Mutating a minibinder against a Devosia nucleotidyltransferase family protein

The target, a nucleotidyltransferase family protein from Devosia: MVEPDQGAVVVLAAGLSRRFGADDKLLADLDGQPLVQHCAETLSRLDFAHHIAVCQDNSPLTTLFADRGFSVLINPDSAQGQASSLALGVAEAAKRDANFVLICLADMPFITAEHLLHLVDVLDHTPNGVAASAAHPDAPPTPPAIFAAQHFPELMALTGDQGARHLLRQAQIVISGEGELADFDTPADFG

The starting binder: MREEFRELFREASDEEFQELVLEMNRVQEKGPPLPEFEGPEGYDEFIRENVKLYRELLEKKRQ

Predicted structure:
């Protein structure tokens, strides 16, 4: 049986704010707290063996994650896209012998612990070792997505979006609750 | 996880490892796109090639 304490969660918090401006998006207020604090608190309550966050540089963001028990990795290449942040986080999970990696995006504040635990549970019944989220049956698969350790080398070798899309097309789909997958890309999304 | 990657990860310090992963990503972005592997034999070859590249980069970094 696959349990949360057998794997790692990796939060991608670098390079997400290009359309909004650097790290200002993740520190912007949402319901009385920084946007990023919502996912960080939800994830910190789940008993993963490792909590890993990938951040662009040392900033209040890195302290926020560290205070909540995350190992923080700094990716100086994050301006070039998400592939290097994914590779860095997955490589750290692999180095720590995690049996899976759950990939989350820091700008999705409404993901619930229930949904994340469902992804972990489904992985136990998914021979190809990939499960991902969708808002409804016809939506394309998206993070949060969970990958068994057999996929770590491929995830670490990807550039752009090429390999991740291949794996996500094979994913067992877990339908989220309404609004759980909302991401925040522009100031209007806060309002 | 493949044992070859496990051995590699144990040989590098934490700082060496993180720099190695980033350097590997830069090398792969500059090269031709990696072909999609086909079947179990293709996947095994893909893994061996990646481990070989990681070891080469680690050895160069230590020189």
């Amino acid at each position: 049986m696959v349990e949360p304490d057998q794997g790692a969660v990796v939060v991608l918090a670098a390079g997400l704010s290009r359309r909004f401006g650097a790290d200002d998006k993740l520190l912007a207020d949402l319901d009385g707290q920084p946007l990023v604090q919502h996912c960080a608190e939800t994830l910190s309550r789940l008993d993963f063996a490792h909590h890993i966050a990938v951040c662009q540089d040392n900033s209040p963001l890195t302290t926020l994650f560290a205070d909540r028990g995350f190992s923080v990795l700094i990716n100086p290449d994050s301006a070039q896209g998400q592939a290097s942040s994914l590779a860095l986080g997955v490589a750290e999970a692999a180095k720590r012998d995690a049996n899976f990696v759950l990939i989350c995006l820091a700008d999705m504040p409404f993901i619930t612990a229930e949904h994340l635990l469902h992804l972990v549970d489904v992985l136990d019944h998914t021979p190809n070792g990939v499960a991902a989220s969708a808002a409804h049956p016809d939506a394309p698969p998206t993070p949060p997505a969970i990958f068994a350790a057999q996929h770590f080398p491929e995830l670490m070798a990807l550039t752009g979006d090429q390999g991740a899309r291949h794996l996500l097309r094979q994913a067992q789909i877990v339908i989220s609750g309404e609004g759980e997958l909302a991401d925040f890309d522009t100031p209007a999304d806060f309002g | 996880m493949r044992e070859e990657f496990r051995e590699l990860f144990r040989e590098a310090s934490d700082e060496e490892f993180q720099e190695l992963v980033l350097e590997m990503n830069r090398v792969q972005e500059k090269g031709p796109p990696l072909p999609e592997f086909e079947g179990p034999e293709g996947y095994d070859e893909f893994i061996r090639e990646n481990v070989k590249l990681y070891r080469e980069l680690l050895e160069k970094k230590r020189q």

Every structure and every effect on binding described here comes from computation, not experiment.

1. Does L8V reduce the binder's predicted hold on the target, given that L8, in its first helix, has no steady contact there? No, the modelled hold becomes firmer than the starting design's. V8 makes no steady contact either, and the binder's Y54 stops resting against target M156, so the contacts do not explain the gain. This candidate becomes the baseline, the best design so far, on which further mutations are made.

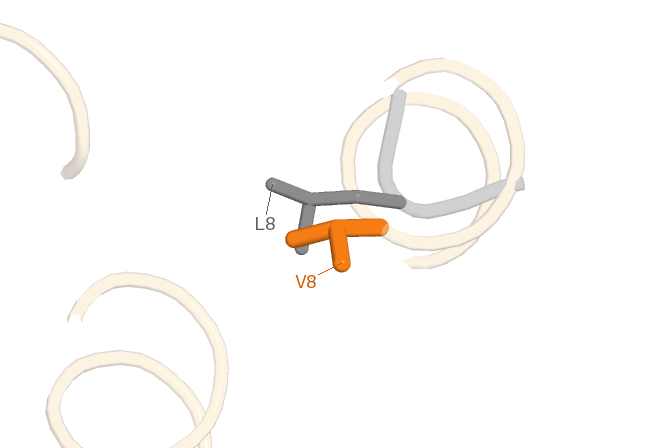
L8V, with the old side chain in gray and the new one in orange; target residues, blue in the close-ups, are too distant to appear here. These views use one predicted model apiece and draw its polar contacts as dashes; the discussion ignores those that don't recur across predictions.

2. Is the binder expected to be weaker with F5M/S13E, where F5 in the first helix lies against target P153 and M156, and S13 in a loop has no lasting contact? Not weaker; stronger, in fact, by prediction. M5 keeps only the P153 contact and E13 stays free of the target, while the binder's E36 gains a salt bridge to target R169. Flexible methionine may let the binder settle a little differently, but neither mutation is tested alone. Both enter the baseline.

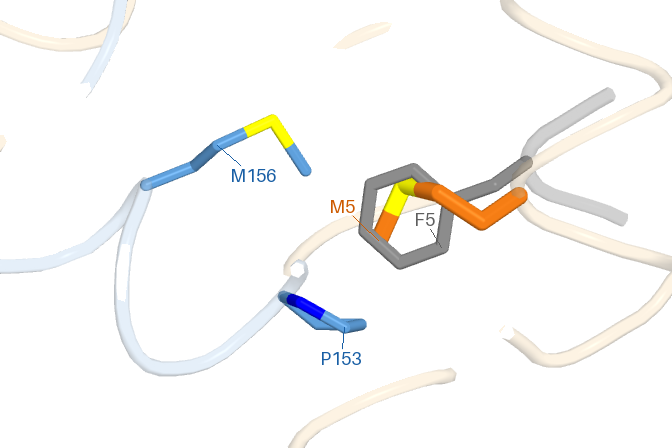
F5M beside target P153 and M156.

3. What does E36K do to complex formation, when the binder's loop residue E36 touches and hydrogen-bonds to target H166 and forms a salt bridge with R169? Complex formation is predicted to be strongly disfavoured. K36 finds no steady partner. The binder's R2, M5 and R6 pick up contacts, but F9, V21 and E29 lose theirs with target K95, A87 and G160 respectively. A positive charge facing an arginine is probably unwelcome, and the disturbance seems to spread across the interface. The baseline keeps E36.

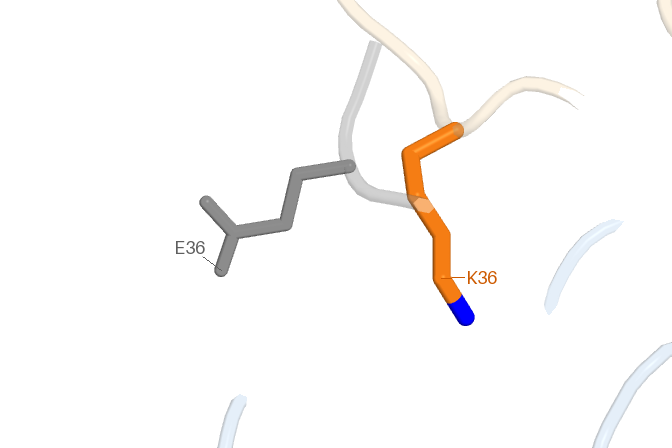
E36K, with the old binder laid onto the new pose and no target residue near enough to draw.

4. Does R26A/I47L loosen the modelled grip, given that R26 in the binder's second helix forms a salt bridge with target D77, and I47 in the third rests on target P153? Yes, the predicted grip is greatly reduced. The candidate cannot be placed reliably on the target, so there are no new contacts to read. Alanine cannot pair with an aspartate, and leucine branches differently from isoleucine; either could matter. Neither is kept.

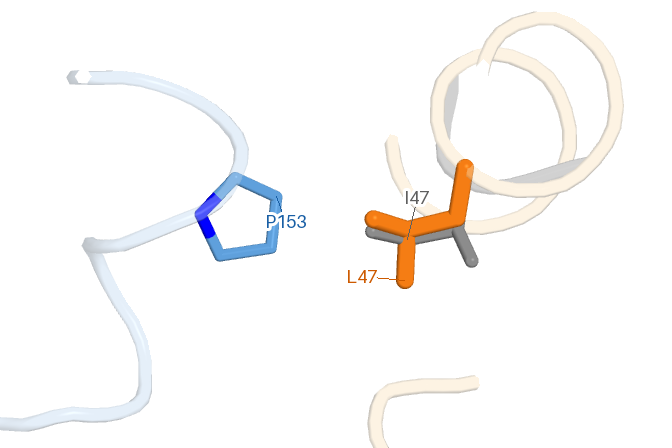
I47L next to target P153.

5. Might Y43Q make a weaker binder in the model, where Y43 in the third helix hydrogen-bonds to the backbone of target Q150? Yes, a much weaker binder is predicted. Q43 only grazes target E154, and a new contact between the binder's R2 and target Q150 does not compensate. Glutamine can form hydrogen bonds too, but it probably lacks the reach and rigidity with which tyrosine presents its hydroxyl. Y43 stays.

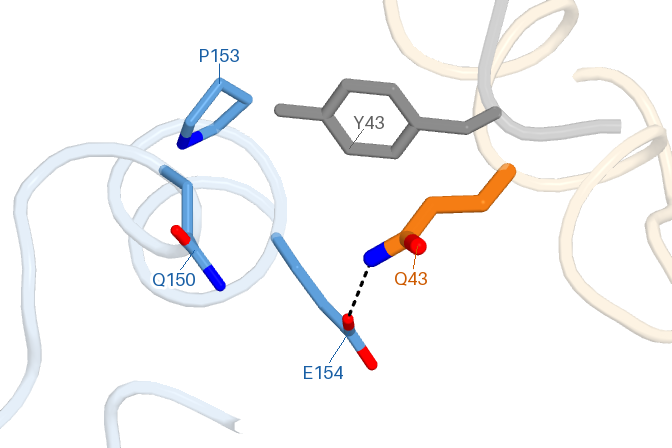
Y43Q with target Q150, P153 and E154.

6. How does complex formation respond to R26F, which replaces the binder's salt-bridge partner for target D77? It is predicted to be heavily disfavoured, and the binder's position becomes uncertain. This mutation is made alone, so changing R26 is enough to do the damage. Phenylalanine offers bulk without charge, which suggests that this acidic target loop needs a positive, hydrogen-bonding partner. The baseline is unchanged.

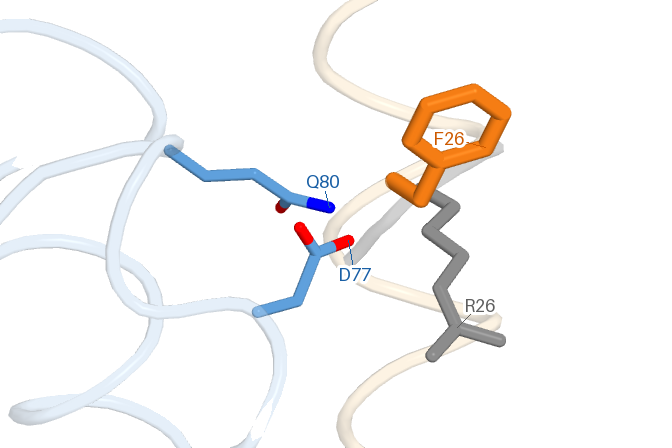
R26F near target D77 and Q80.

7. Does K30P/E36K lessen the expected hold, when K30 in the binder's second helix has no steady contact and E36 engages target H166 and R169? Yes, the computed hold falls sharply, and no trustworthy arrangement of the complex emerges. Proline can disrupt a helix, but E36K is already very costly alone, so the effect of K30P cannot be judged. Both are dropped.

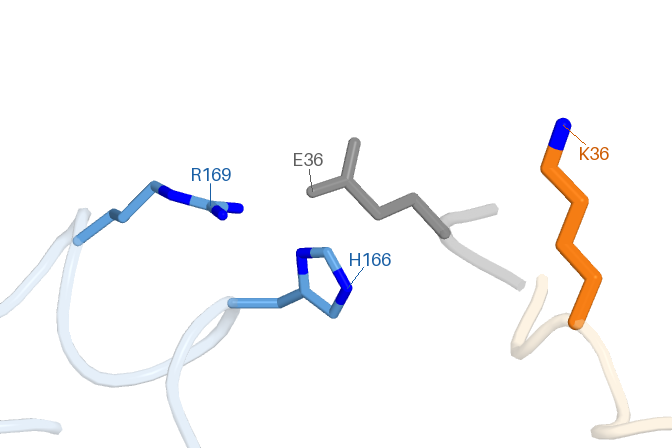
E36K with target H166 and R169, the variant laid onto the earlier design's pose.

8. Is a weaker binder predicted from E29Q, where E29 in the second helix lies against target T159 and hydrogen-bonds to the backbone of G160? Not weaker, just about equivalent in the prediction. Q29 keeps the T159 contact but not the hydrogen bond, and the salt bridge from the binder's E36 to target R169 also disappears. Position 29 apparently needs no negative charge, and neither lost interaction seems indispensable. The baseline retains E29.

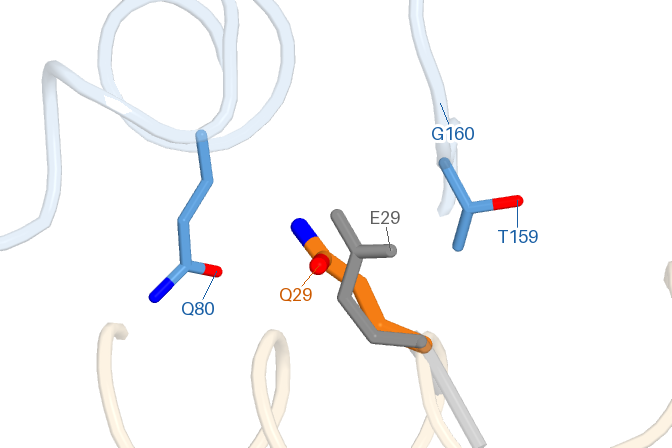
E29Q among target Q80, T159 and G160.

9. What outcome would you predict for D14N/F17L/E36K/F46I? In the binder's second helix, D14 forms a salt bridge with target K95 and F17 covers A91 and K95; E36 meets target H166 and R169, and F46 in the third helix spans target P153, E154 and A157. Complex formation is predicted to suffer badly, with no dependable placement of the binder. Removing a charge pair and shrinking two aromatic side chains could each hurt, though E36K might account for the loss by itself. None is carried forward.

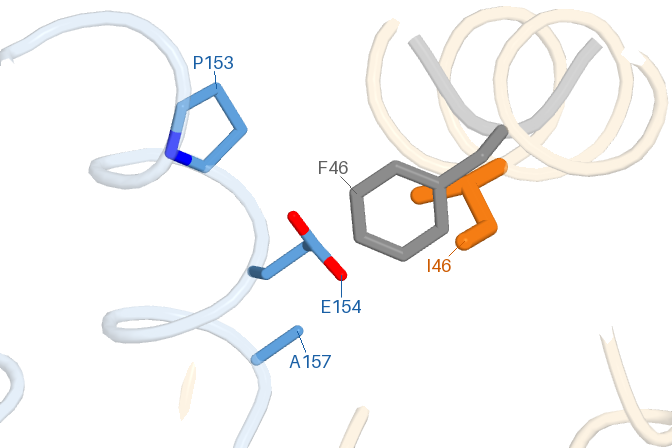
F46I with target P153, E154 and A157, the variant laid onto the earlier design's pose.

10. Does L22F reduce the modelled hold, given that L22 in the binder's second helix nestles against target P76 and L88? Yes, the predicted hold is far weaker, and where the binder sits is left in doubt. Both side chains are hydrophobic, so the likely problem is shape: a rigid ring may not fit the space that leucine fills. L22 remains.

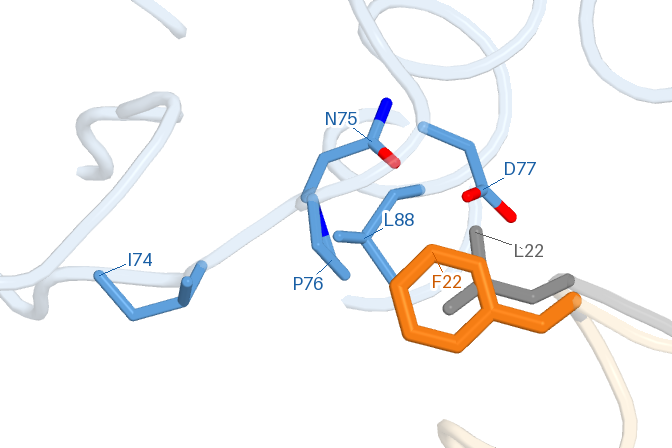
L22F facing target I74, N75, P76, D77 and L88.

11. Would E29N/F37P/E45R/N50Q weaken predicted binding? The binder's E29 contacts target T159 and the G160 backbone, and F37 in the loop leans on target E154; in the third helix, E45 has no steady contact and N50 just brushes target A157. Binding is predicted to be stronger. N29 preserves both the T159 contact and the G160 hydrogen bond, P37 still meets E154, R45 remains unengaged, and Q50 brushes A157 as before. These contacts do not explain the gain. Proline may stiffen the loop, but no single mutation can be credited. All four join the baseline.

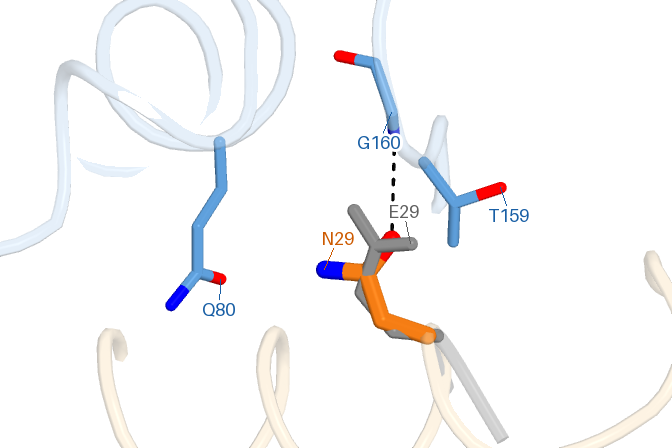
E29N alongside target Q80, T159 and G160.

12. How should L34V affect complex formation, when the binder's loop residue L34 makes only glancing contact with target A157? Complex formation is predicted to be favoured. V34 touches A157 just as lightly, so the contacts offer no reason. Valine, which branches close to the backbone, might restrict the loop to a suitable shape. The baseline takes on V34.

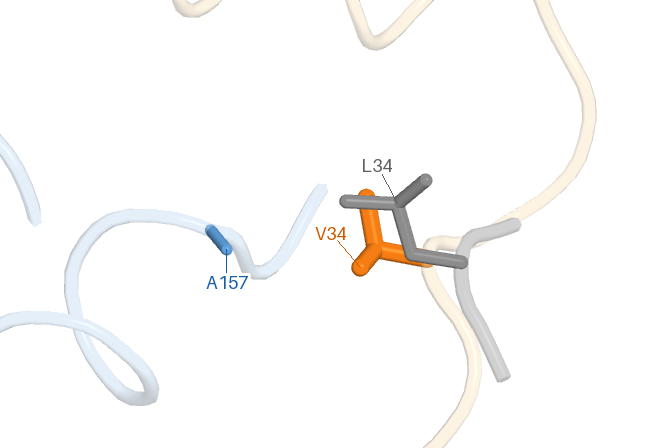
L34V close to target A157.

13. Does R26H/I47V diminish the expected grip, with the binder's R26 paired to target D77 and its I47 resting on target P153? Yes, the modelled grip is much reduced. H26 loses the salt bridge and merely skims target Q80, while V47 still reaches P153 and the binder's Q28 settles against target A157. Histidine is shorter than arginine and mostly uncharged, so the missing bridge is a plausible cause, in line with the other R26 replacements. I47V may contribute too. Neither is adopted.

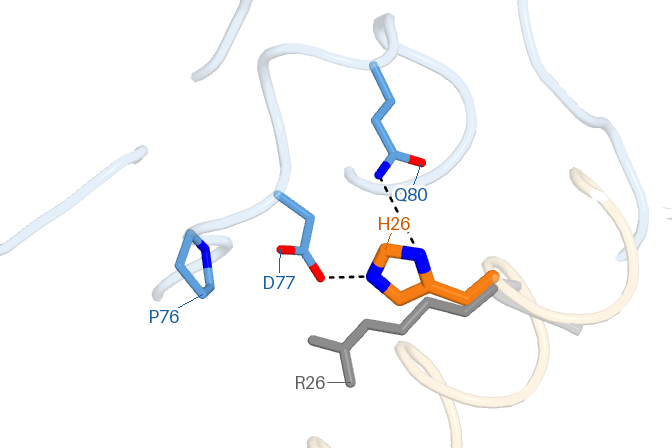
R26H with target P76, D77 and Q80.

14. Is the binder computed to be weaker with Q28W, where Q28 in the second helix lightly touches target M156, A157 and T159? Yes, it is predicted to be far weaker. W28 does press against A157, but a closer contact need not improve the whole interface. The large indole ring may crowd a spot that suits a slimmer, polar side chain. Q28 is retained.

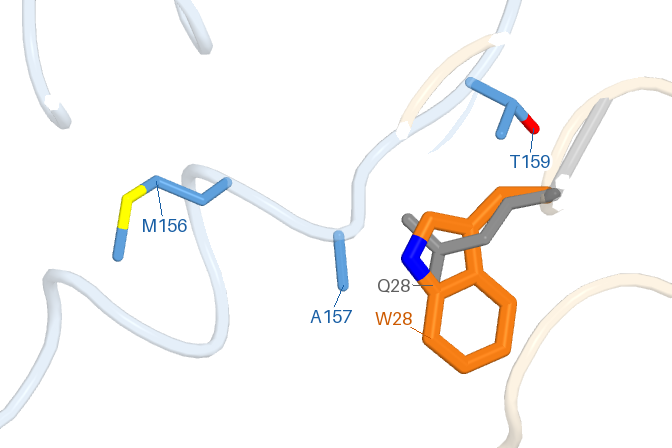
Q28W beside target M156, A157 and T159.

15. What follows for complex formation from M1F/P37Y/F46Y/Y54L? The binder's N-terminal M1 lies against target A94, F152 and P153; its P37 meets E154, its F46 covers P153, E154 and A157, and its Y54, in the third helix, grazes M156. The complex is predicted to be strongly disfavoured, and its geometry is unreliable. A stiffer side chain at position 1 or an added hydroxyl at 46 could spoil close packing, but the four effects cannot be separated. The baseline stands.

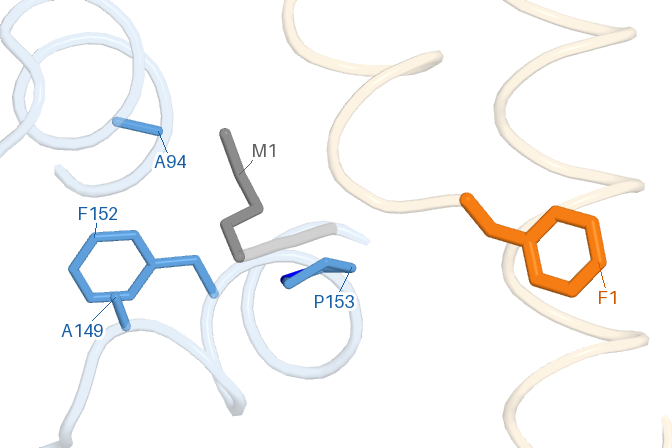
M1F with target A94, A149, F152 and P153, the variant laid onto the earlier design's pose.

16. Does I47F weaken the predicted hold, given that I47 in the binder's third helix sits against target P153? Yes, the modelled hold drops steeply. F47 still touches P153, but the binder's M1 leaves target A94, F9 loses its backbone hydrogen bond to target K95, and Y43 loses its bond to target Q150. New contacts from the binder's R2 to target D97 and N99, and from R6 to D97, do not make up for this. The larger ring probably pushes neighbouring parts of the binder out of position. I47 stays.

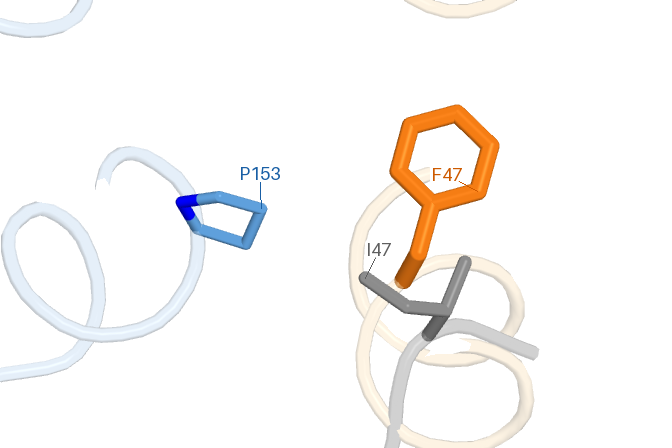
I47F against target P153.

17. Might D14L/E36D give a weaker binder in the model, where the binder's D14 forms a salt bridge with target K95 and its E36 rests against target H166? Yes, a far weaker one is predicted, with no clear position on the target. Leucine cannot pair with lysine, and aspartate keeps glutamate's charge but shortens its reach. Either could be responsible, and neither is kept.

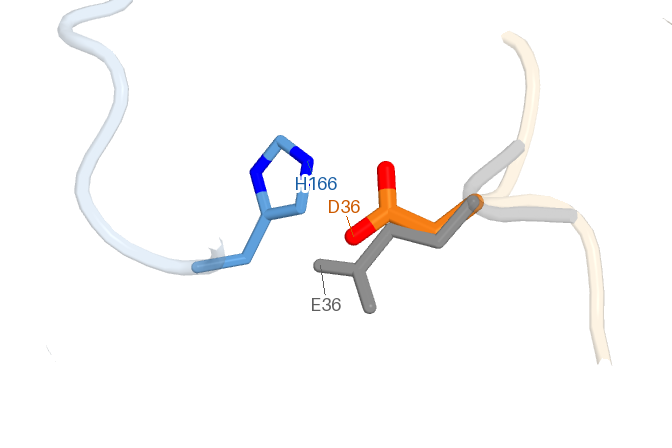
E36D with target H166, the variant laid onto the earlier design's pose.

The best design overall is candidate 12, carrying F5M/L8V/S13E/E29N/L34V/F37P/E45R/N50Q. It is predicted to bind far better than the starting design, and its interface is modelled with confidence.

Its sequence: MREEMREVFREAEDEEFQELVLEMNRVQNKGPPVPEPEGPEGYDRFIREQVKLYRELLEKKRQ

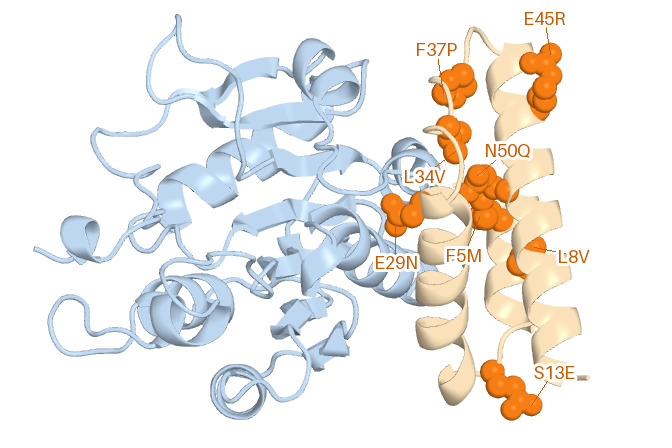
The whole final complex, with the target in pale blue, the binder in pale orange and side chains that differ from the start as orange spheres.

The predictions favour a binder with closely fitted hydrophobic side chains on two target patches. Binder F9, F17, V21 and L22 cover the surface formed by target P76, A87, L88, A91, A94 and K95, while binder M1, M5, F46 and I47 gather around target P153. Leucine at 22 and isoleucine at 47 are each much preferred to phenylalanine. The evidence for M1, F17 and F46 is less direct, since they change only alongside other mutations.

Around these patches, the predictions favour polar partners of suitable charge and length: binder R26 for target D77, Y43 for the Q150 backbone, and E36 beside H166. Binder D14 and R6 also pair with target K95 and D97, and N25 bonds to the L158 backbone, though none of the three is tested alone. Position 29, by target T159 and G160, accepts a neutral amide.

The changes to avoid, according to the models, are removing the arginine at 26, putting lysine at 36, replacing the tyrosine at 43 with glutamine, and adding aromatic bulk at 22, 28 or 47. The predicted gains come from mutations that leave the main contacts intact, including valines at 8 and 34, which have little or no contact with the target.